An arginine on one helix of the target, the glycerol operon regulatory protein of Paenibacillus larvae, lay where the third CDR loops of an antibody Fv met. The same site also presented a histidine, a tyrosine, a second arginine and a lysine.

Target sequence: MTKVVDNMLKTLEKSLDLLEHFTEETPSWGVRELAKKMGLSHSIVYRILATYKKRGYLRQNPDTKKYELGLKFWGFGRLVQVG

Starting Fv: VH: QVQLQQSDAELVKPGASVKISCKASGYTFTIEEMHWAKQKPEQGLEWIGYIDPNNGDTKYNEKFKGKATLTADKSSSTAYMQLNSLTSEDSAVYFCKRQYSPHWGQGTTLTVSS VL: DIQMTQSPASLSVSVGETVTITCRASENINNSVAWYQQKQGKSPQLLVYAASDLEDGVPSRFSGSGSGTQYSLKINSLQSEDFGSYYCQHDYTYLYTFGGGTRLEIK

This is the structural model for those sequences.
């Protein structure tokens, strides 16, 4: 029972941890470099990034193939600031 | 829908060359490398190499250097593999596959027969 | 290059049995292992990625496990549609390598 609940939450935690790697110093990431940084397999990192991209939270530069934060996060920041 | 559509089966004579195509649709062709693999009848999969379709950079399995040449055409979203100096050892099914996405082409059967 | 050693090469089993296929990497690949099923005349189909994560739509009787250099695919309560060939593959580097494959045949 506890193991099943932990598995369901682990993907969400990895997805949230991933976002914290986007900083002023490193605003964009490729799949393999981010996977190395996080100690995760490329396929897990790819699926997280692709999901964020599909939902508009990240965007991908077609020339560099790197991902960066999308404008949805600015909208969330605006709501927090106003409130 | 992501699709990788490969060219039709080929029957060729020893010593000839062949060019197999893999047409991509349903995604931006330049965002992922394209890999190629070989599978002889009743045998396992063998990696050939990849191409970056954005800039044309390639990497080959050493075994296939001089045998295979990978190219890509951004305007038609199509990757190509040319196989030179064909022998019966080149008779196989050849697949294209995206780097990270689990999408494979349907395979192209090459038969080299005298 | 990272070598993938897969065993057994073939297996003759009956419907309802449990099967385990193993794959050993020549170095630590940090769970960067995929398992594919291939039916005759078809392209490979992904079953498991990242050593233990099941692809959407794959029956739960399939499971992957392992870490470091040792990895396994387990099929519980084999069904008739499960016969075919199975391959492990690492994606730890761009230089992909495949295991030699396991042919799973009906007894």
């Amino acid at each position: 029972m506890t193991k099943v609940v932990d598995n369901m939450l682990k993907t969400l935690e990895k997805s949230l941890d991933l976002l914290e790697h986007f900083t002023e110093e490193t605003p964009s990431w490729g799949v393999r470099e981010l996977a190395k940084k996080m100690g995760l397999s490329h396929s897990i990192v790819y699926r997280i990034l692709a999901t964020y991209k599909k939902r508009g939270y990240l965007r991908q530069n077609p020339d560099t193939k790197k991902y960066e934060l999308g404008l949805k996060f600015w909208g969330f920041g605006r709501l927090v600031q106003v409130g | 829908q992501v699709q990788l559509q490969q060219s039709d089966a080929e029957l060729v004579k020893p010593g000839a060359s062949v060019k197999i195509s893999c047409k991509a649709s349903g995604y931006t062709f330049t965002i992922e490398e394209m890999h190629w693999a070989k599978q002889k009848p009743e045998q396992g999969l063998e990696w050939i190499g990849y191409i970056d379709p954005n800039n044309g950079d390639t990497k080959y399995n050493e075994k296939f250097k001089g045998k295979a040449t990978l190219t890509a055409d951004k305007s038609s979203s199509t990757a190509y593999m040319q196989l030179n100096s064909l022998t019966s050892e080149d008779s196989a099914v050849y697949f294209c596959k995206r780097q990270y996405s689990p999408h494979w082409g349907q395979g192209t059967t090459l038969t080299v027969s005298s | 290059d990272i070598q993938m050693t897969q065993s057994p090469a073939s297996l003759s089993v009956s419907v309802g049995e449990t099967v385990t296929i193993t794959c050993r990497a020549s170095e630590n690949i940090n769970n960067s292992v995929a398992w594919y099923q291939q039916k005759q005349g078809k392209s490979p189909q992904l079953l498991v990625y990242a050593a233990s994560d099941l692809e959407d739509g794959v029956p739960s009787r399939f499971s992957g496990s392992g870490s470091g250099t040792q990895y396994s695919l387990k099929i519980n309560s084999l069904q008739s549609e499960d016969f075919g060939s199975y391959y492990c593959q690492h994606d730890y580097t761009y230089l992909y390598t495949f295991g030699g494959g396991t042919r799973l045949e009906i007894k």

All structures and all shifts in binding came from computation, not experiment. Residues were numbered sequentially along each chain, not by an antibody scheme, with binder residues marked VH or VL and target residues left without a prefix. Each trial applied its swaps to the template, the best design up to that point, and was compared with it.

Trial 1 made VL S32Y + VL D91N. The CDR-L1 serine had grazed target S41 and H42, and the CDR-L3 aspartate had hydrogen-bonded through its backbone to target R32 and H42. The variant ranked far worse. It could not be placed reliably on the target, perhaps because tyrosine crowded the interface or because a negative charge near R32 was gone.

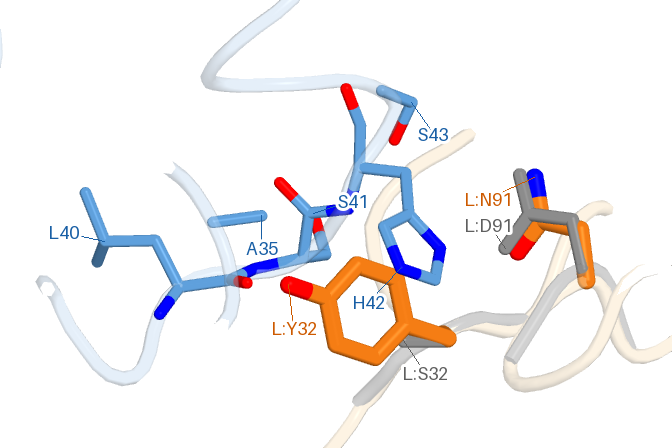
VL S32Y + VL D91N on the template's pose near target S41, H42 and S43, with old side chains gray, new ones orange and target residues blue. These views use one predicted model apiece and draw its polar contacts as dashes; the text goes by what most predictions agree on, which may be fewer bonds.

Trial 2 changed the same neighbours of target H42 with VL S32L + VL D91N. Predicted binding was much weaker, and again no dependable pose emerged. The shared loss of aspartate was a plausible cause, but both trials also enlarged the serine, so the two effects could not be separated.

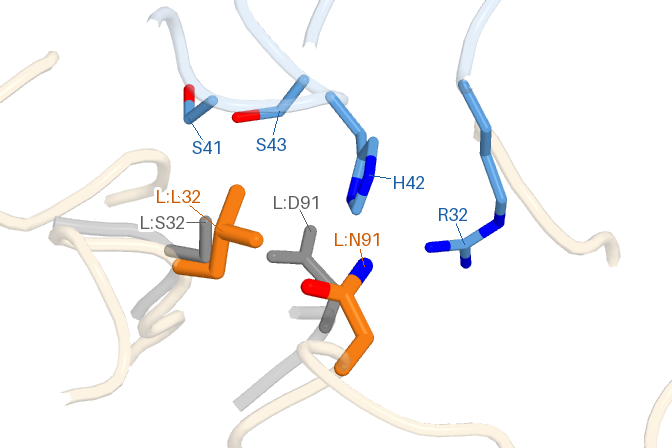
VL S32L + VL D91N on the template's pose, with target R32, S41 and H42.

In trial 3, VL Y49Q + VL Y94Q replaced a framework tyrosine lying against target S43 and R47 and a CDR-L3 tyrosine lying against R32. This design scored far below the template. Its pose was uncertain, but aromatic rings offer arginine a broad face that glutamine may have failed to supply at one or both positions.

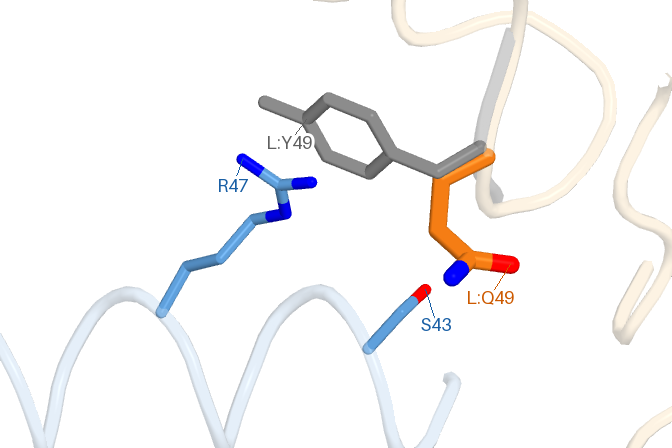
VL Y49Q on the template's pose, with target S43 and R47.

Trial 4 combined VH D52G + VH P102Y. The CDR-H2 aspartate had formed a salt bridge with target K65, while the CDR-H3 proline had only skimmed R47. Computed binding went down sharply, leaving no trustworthy complex. Glycine could not keep the salt bridge, and either swap may have loosened its loop.

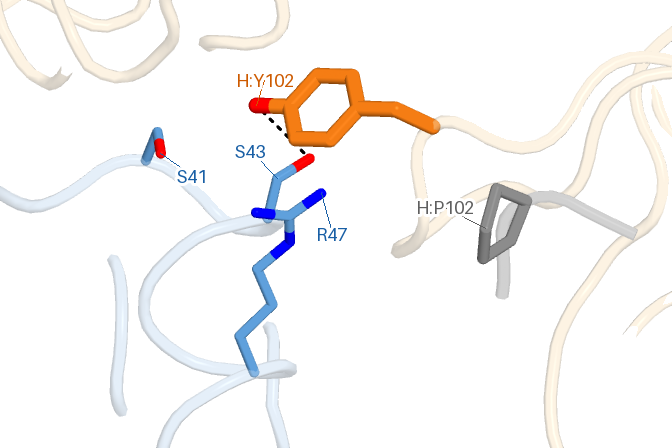
VH P102Y beside target S41, S43 and R47.

Trial 5 introduced VL D53M + VL Y94D, at a CDR-L2 aspartate just reaching target I44 and the tyrosine resting on R32. The variant ranked about the same and was not kept. Methionine packed against I44 and the new aspartate formed a salt bridge with R32. However, VH Y100 lost its hold on R32 while gaining H42, and VH T30 lost a backbone hydrogen bond to K65, so gains and losses may have cancelled. That VL Y94 could be replaced cast suspicion on VL Y49Q in trial 3.

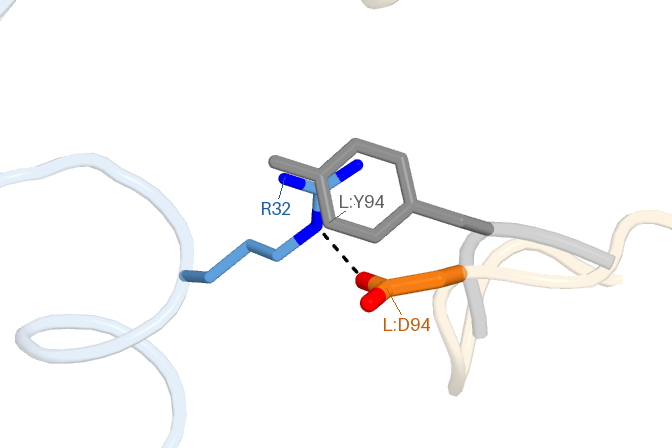
VL Y94D beside target R32.

Trial 6 tested VH I31T + VL Y96S. The CDR-H1 isoleucine had covered target Q60 and P62, and the CDR-L3 tyrosine had lightly touched R32. The result was a poorer predicted binder. No pose was firm enough to interpret, although two smaller side chains could have left the interface less well filled.

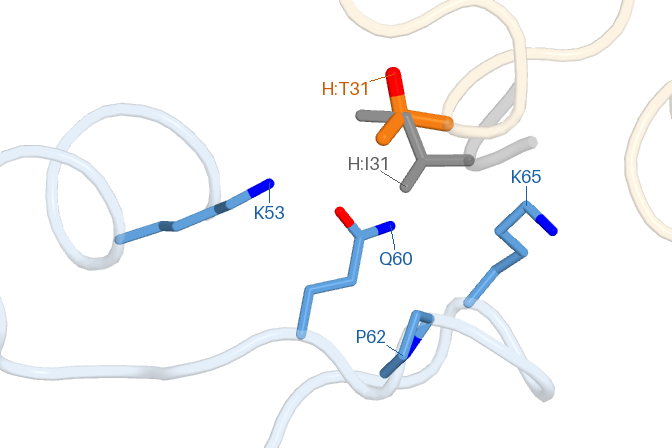
VH I31T beside target Q60, P62 and K65.

Trial 7 turned two CDR-L2 acids into amides with VL D53N + VL E55Q. The first had brushed target I44, and the second had formed a salt bridge with R47. Predicted binding was essentially unchanged, and the template stayed. Asparagine remained marginal, while glutamine hydrogen-bonded to R47, suggesting that a neutral polar partner could serve this arginine. Elsewhere, VH E33 gained packing with K65 and VH N54 with D63, while VH Y100 lost its hydrogen bond to R32.

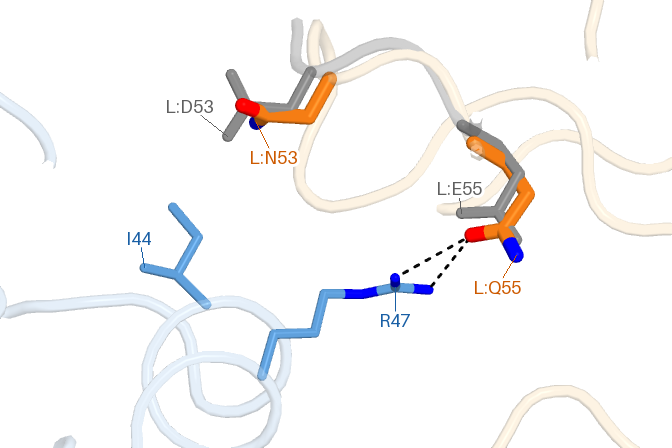
VL D53N + VL E55Q beside target I44 and R47.

Trial 8 made VH Q99E + VL S32D. The CDR-H3 glutamine had scarcely reached target R32, and the serine had grazed S41 and H42. This design scored above the template and replaced it, carrying both swaps forward. Glutamate formed a salt bridge with R32, and aspartate hydrogen-bonded to S41. Target H42 gained packing from VH Y100 and a hydrogen bond from VL D91, and VH N54 settled against D63, although VH T30 lost its bond to K65. The added acids probably suited this basic, polar surface, but neither was tested alone.

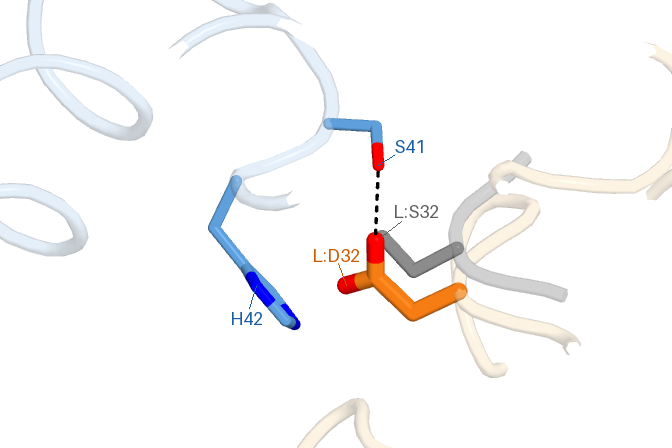
VL S32D beside target S41 and H42.

Trial 9 applied VH Y100L + VL T93S. The CDR-H3 tyrosine had nestled among target V31, R32, H42 and Y46 and hydrogen-bonded to R32, which the CDR-L3 threonine only brushed. Computed binding fell steeply, and the complex could not be modelled with confidence. Leucine had neither the ring nor the hydroxyl, a likelier explanation than the small change at threonine.

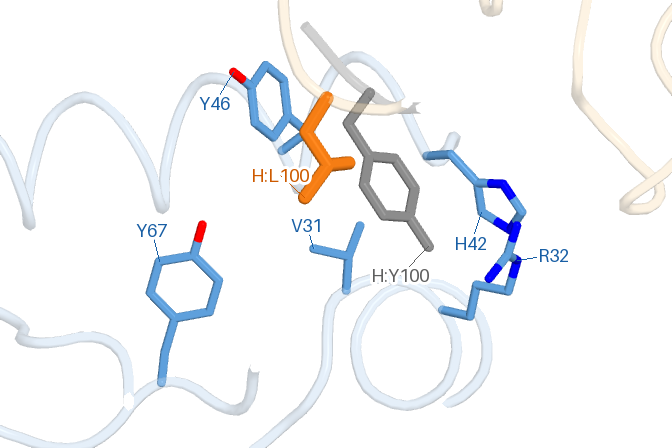
VH Y100L among target V31, R32, H42 and Y46.

In trial 10, VH Y100L + VL A50T altered that tyrosine together with a CDR-L2 alanine set against target I44. The variant was a much poorer predicted binder, with no settled pose. The missing ring was again suspect, though branched threonine might also have crowded I44.

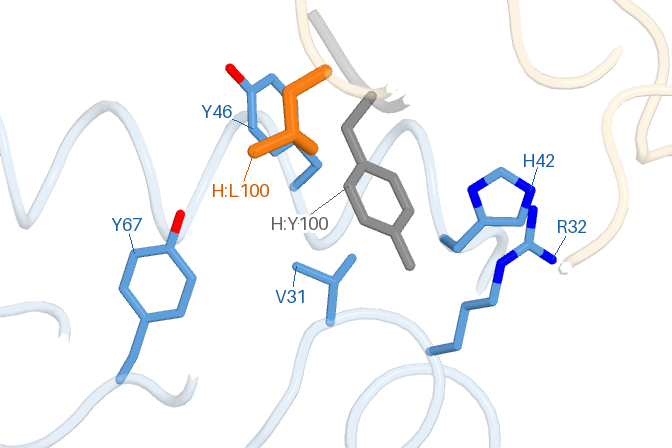
VH Y100L on the template's pose, with target V31, R32, H42 and Y46.

Trial 11 paired VH E32D + VL Y92K. The CDR-H1 glutamate had hydrogen-bonded to target Y46, and the CDR-L3 tyrosine's backbone to R32. The design ranked far worse and gave no reliable contacts. The shorter acid may have fallen short of Y46, or lysine may have been repelled by R32.

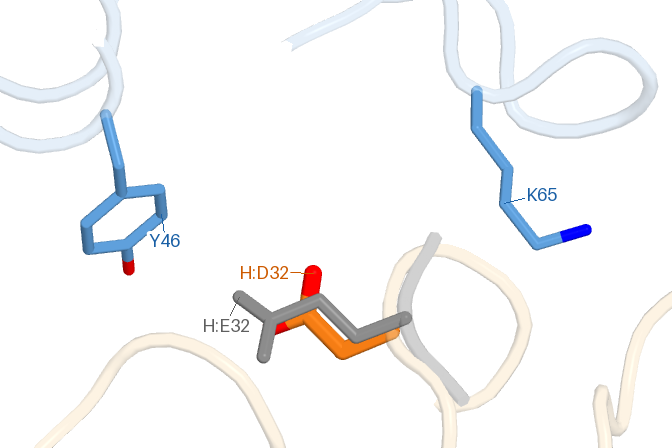
VH E32D on the template's pose, with target Y46 and K65.

Trial 12 used VL T93L + VL Y96F on two CDR-L3 residues at the fringe of target R32. Predicted binding was far weaker. Leucine packed against R32, but phenylalanine made no lasting target contact. VL D91 lost its backbone bond to R32, VL D32 its bond to S41, and VH N54 its packing with D63. Replacing two hydroxyl-bearing side chains with hydrophobic ones may have disturbed the polar network around the arginine.

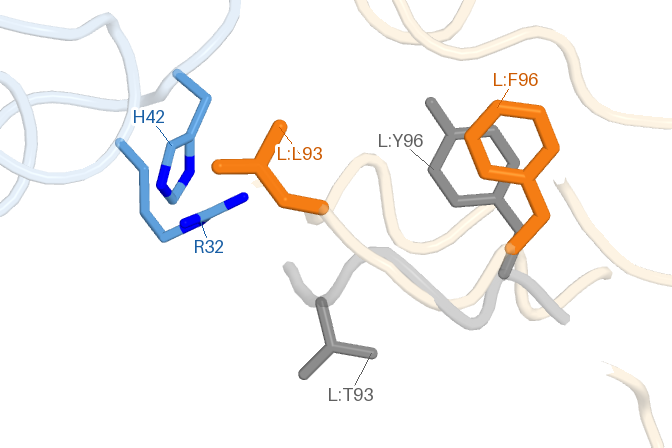
VL T93L + VL Y96F near target R32 and H42, with the template laid onto the variant's pose.

Trial 13 tested VH E99P + VL A50V, at the glutamate paired with target R32 and the alanine touching I44. It scored far below the template, and its placement was unresolved. Proline removed the charge and could have bent CDR-H3, while valine, like threonine before it, may have been too large beside I44.

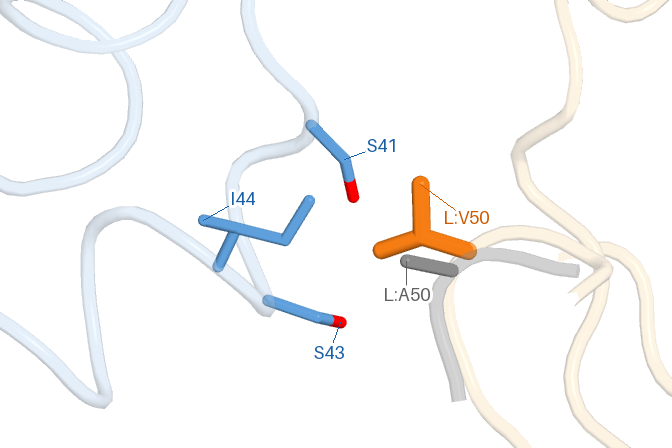
VL A50V on the template's pose, with target S41, S43 and I44.

Trial 14 introduced VH T28S + VL E55R. The CDR-H1 threonine had hardly touched target P62, whereas the glutamate had held R47 in a salt bridge. Computed binding went down markedly. Serine remained at the edge of P62, the new arginine found no stable target contact, and VH Y100 lost its packing with R32. Since glutamine had been tolerated at VL 55, repulsion from R47 seemed a better explanation than loss of the salt bridge alone.

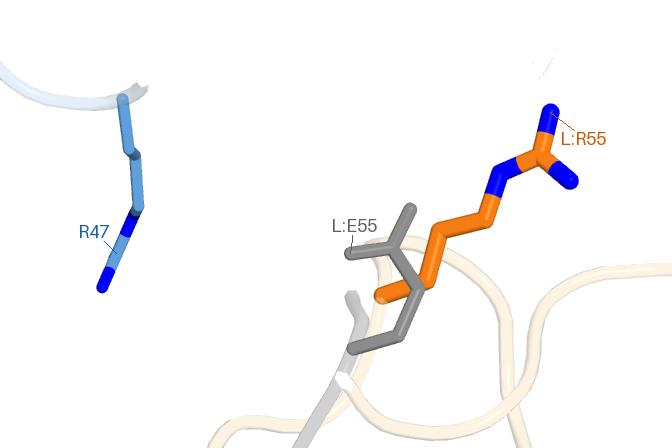
VL E55R beside target R47.

Trial 15 combined VH Y100L + VL Y92N, changing the tyrosine seated among target V31, R32, H42 and Y46 and the one whose backbone bonded to R32. The variant ranked much worse, without a credible pose. Leucine at VH 100 had now fared badly with three different partners, which implicated it without isolating it.

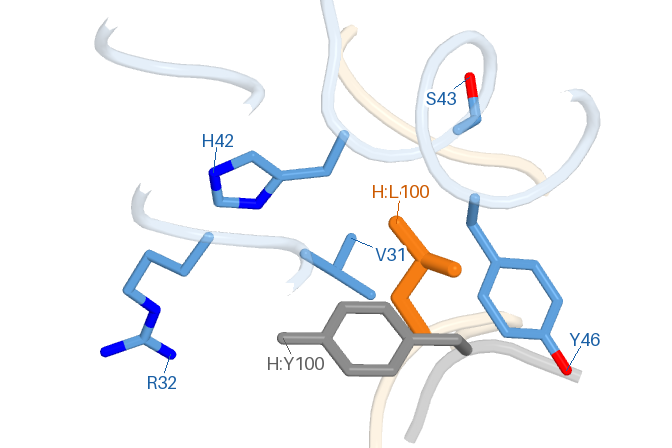
VH Y100L among target V31, R32, H42, S43 and Y46.

Trial 16 made VH N54V + VL T93E. The CDR-H2 asparagine had leaned on target D63 and hydrogen-bonded to its backbone, and the threonine had brushed R32. Predicted binding was stronger, and both swaps entered the template. Valine packed against D63 and K65, while glutamate still scarcely reached R32. VH I31 gained a backbone hydrogen bond to Q60, VL Y96 bonded to R32, and VL D32 traded its bond to S41 for packing against H42. Backbone bonds from VL D91 to H42 and from VL Y92 to R32 disappeared. Valine's packing or longer-range attraction between glutamate and R32 may have helped, but the contacts did not settle which.

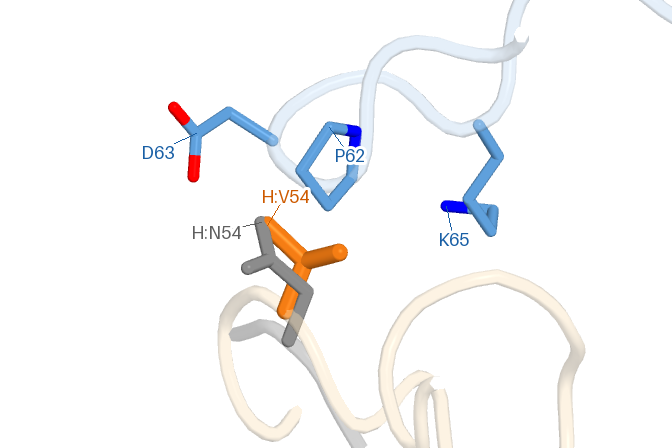
VH N54V beside target P62, D63 and K65.

In trial 17, VH V54D + VL D32N replaced the valine lying on target D63 and K65 and the aspartate lying on H42. This was a far poorer predicted binder, and its pose was unreliable. The new acid may have been repelled by D63, and the amide may have given up a useful charge.

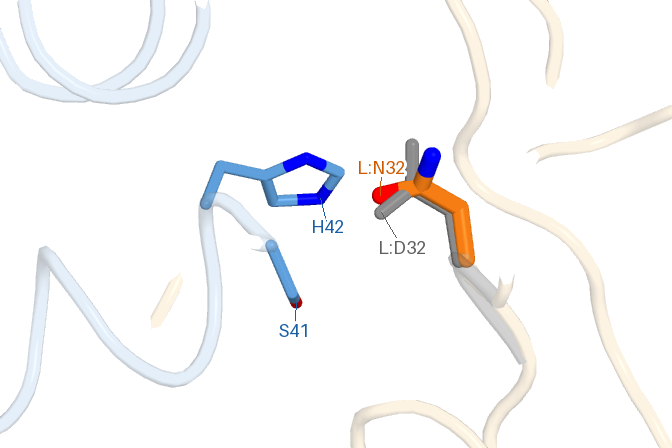
VL D32N on the template's pose, with target S41 and H42.

Trial 18 applied VL D32W + VL D91Q. Both aspartates had packed against target H42, and the second had also hydrogen-bonded to H42 and, through its backbone, to R32. The design scored far below the template. Tryptophan lay against L40 and S41, and glutamine touched H42 without either hydrogen bond. VH E32 lost its bond to Y46 and VH Y100 its packing with R32, while K65 gained a salt bridge from VH E33 and packing from VH D52. The larger, neutral residues may have shifted the Fv across the site.

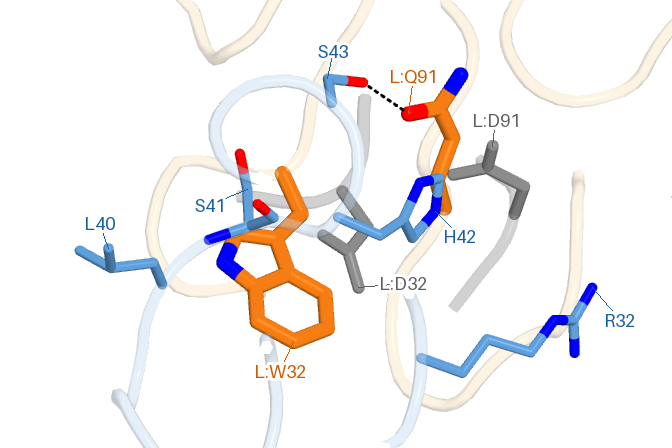
VL D32W + VL D91Q beside target R32, L40, S41 and H42.

The best design was that of trial 16, carrying VH N54V + VH Q99E + VL S32D + VL T93E. It ranked far better than the starting Fv, and its interface was predicted with confidence.

Final Fv: VH: QVQLQQSDAELVKPGASVKISCKASGYTFTIEEMHWAKQKPEQGLEWIGYIDPVNGDTKYNEKFKGKATLTADKSSSTAYMQLNSLTSEDSAVYFCKREYSPHWGQGTTLTVSS VL: DIQMTQSPASLSVSVGETVTITCRASENINNDVAWYQQKQGKSPQLLVYAASDLEDGVPSRFSGSGSGTQYSLKINSLQSEDFGSYYCQHDYEYLYTFGGGTRLEIK

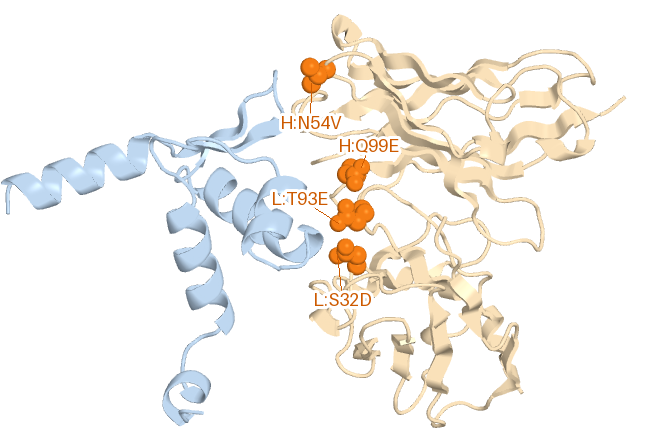
The final complex, with the target pale blue, the binder pale orange and side chains that differ from the start as orange spheres.

The predictions favored a binder that surrounded target R32 and H42 with aromatic and acidic side chains. VH Y100 lay at the centre, also reaching V31 and Y46. VH E99 supplied a salt bridge to R32 and VL Y96 a hydrogen bond, with VL E93 nearby, while the compact acids VL D32 and VL D91 met H42. VL 94 could meet R32 as either tyrosine or aspartate.

Around this core, the preferred designs kept tyrosine at VL 49 against S43 and R47, a small alanine at VL 50 against I44, and a hydrogen-bond acceptor at VL 55 for R47. On the other flank, VH E32 reached Y46, VH I31 covered Q60, VH T30 bonded to the backbone of P62, VH D52 paired with K65, and nonpolar VH V54 rested on D63 and K65.

The predictions argued against positive charge near either arginine, leucine at VH 100, branched residues at VL 50, bulky or neutral replacements for the acids at VL 32 and VL 91, and a hydrophobic pair at VL 93 and VL 96. Acids were not favored everywhere, since the variant placing one beside D63 ranked far worse. Because every swap came with a partner, each of these preferences remained an inference.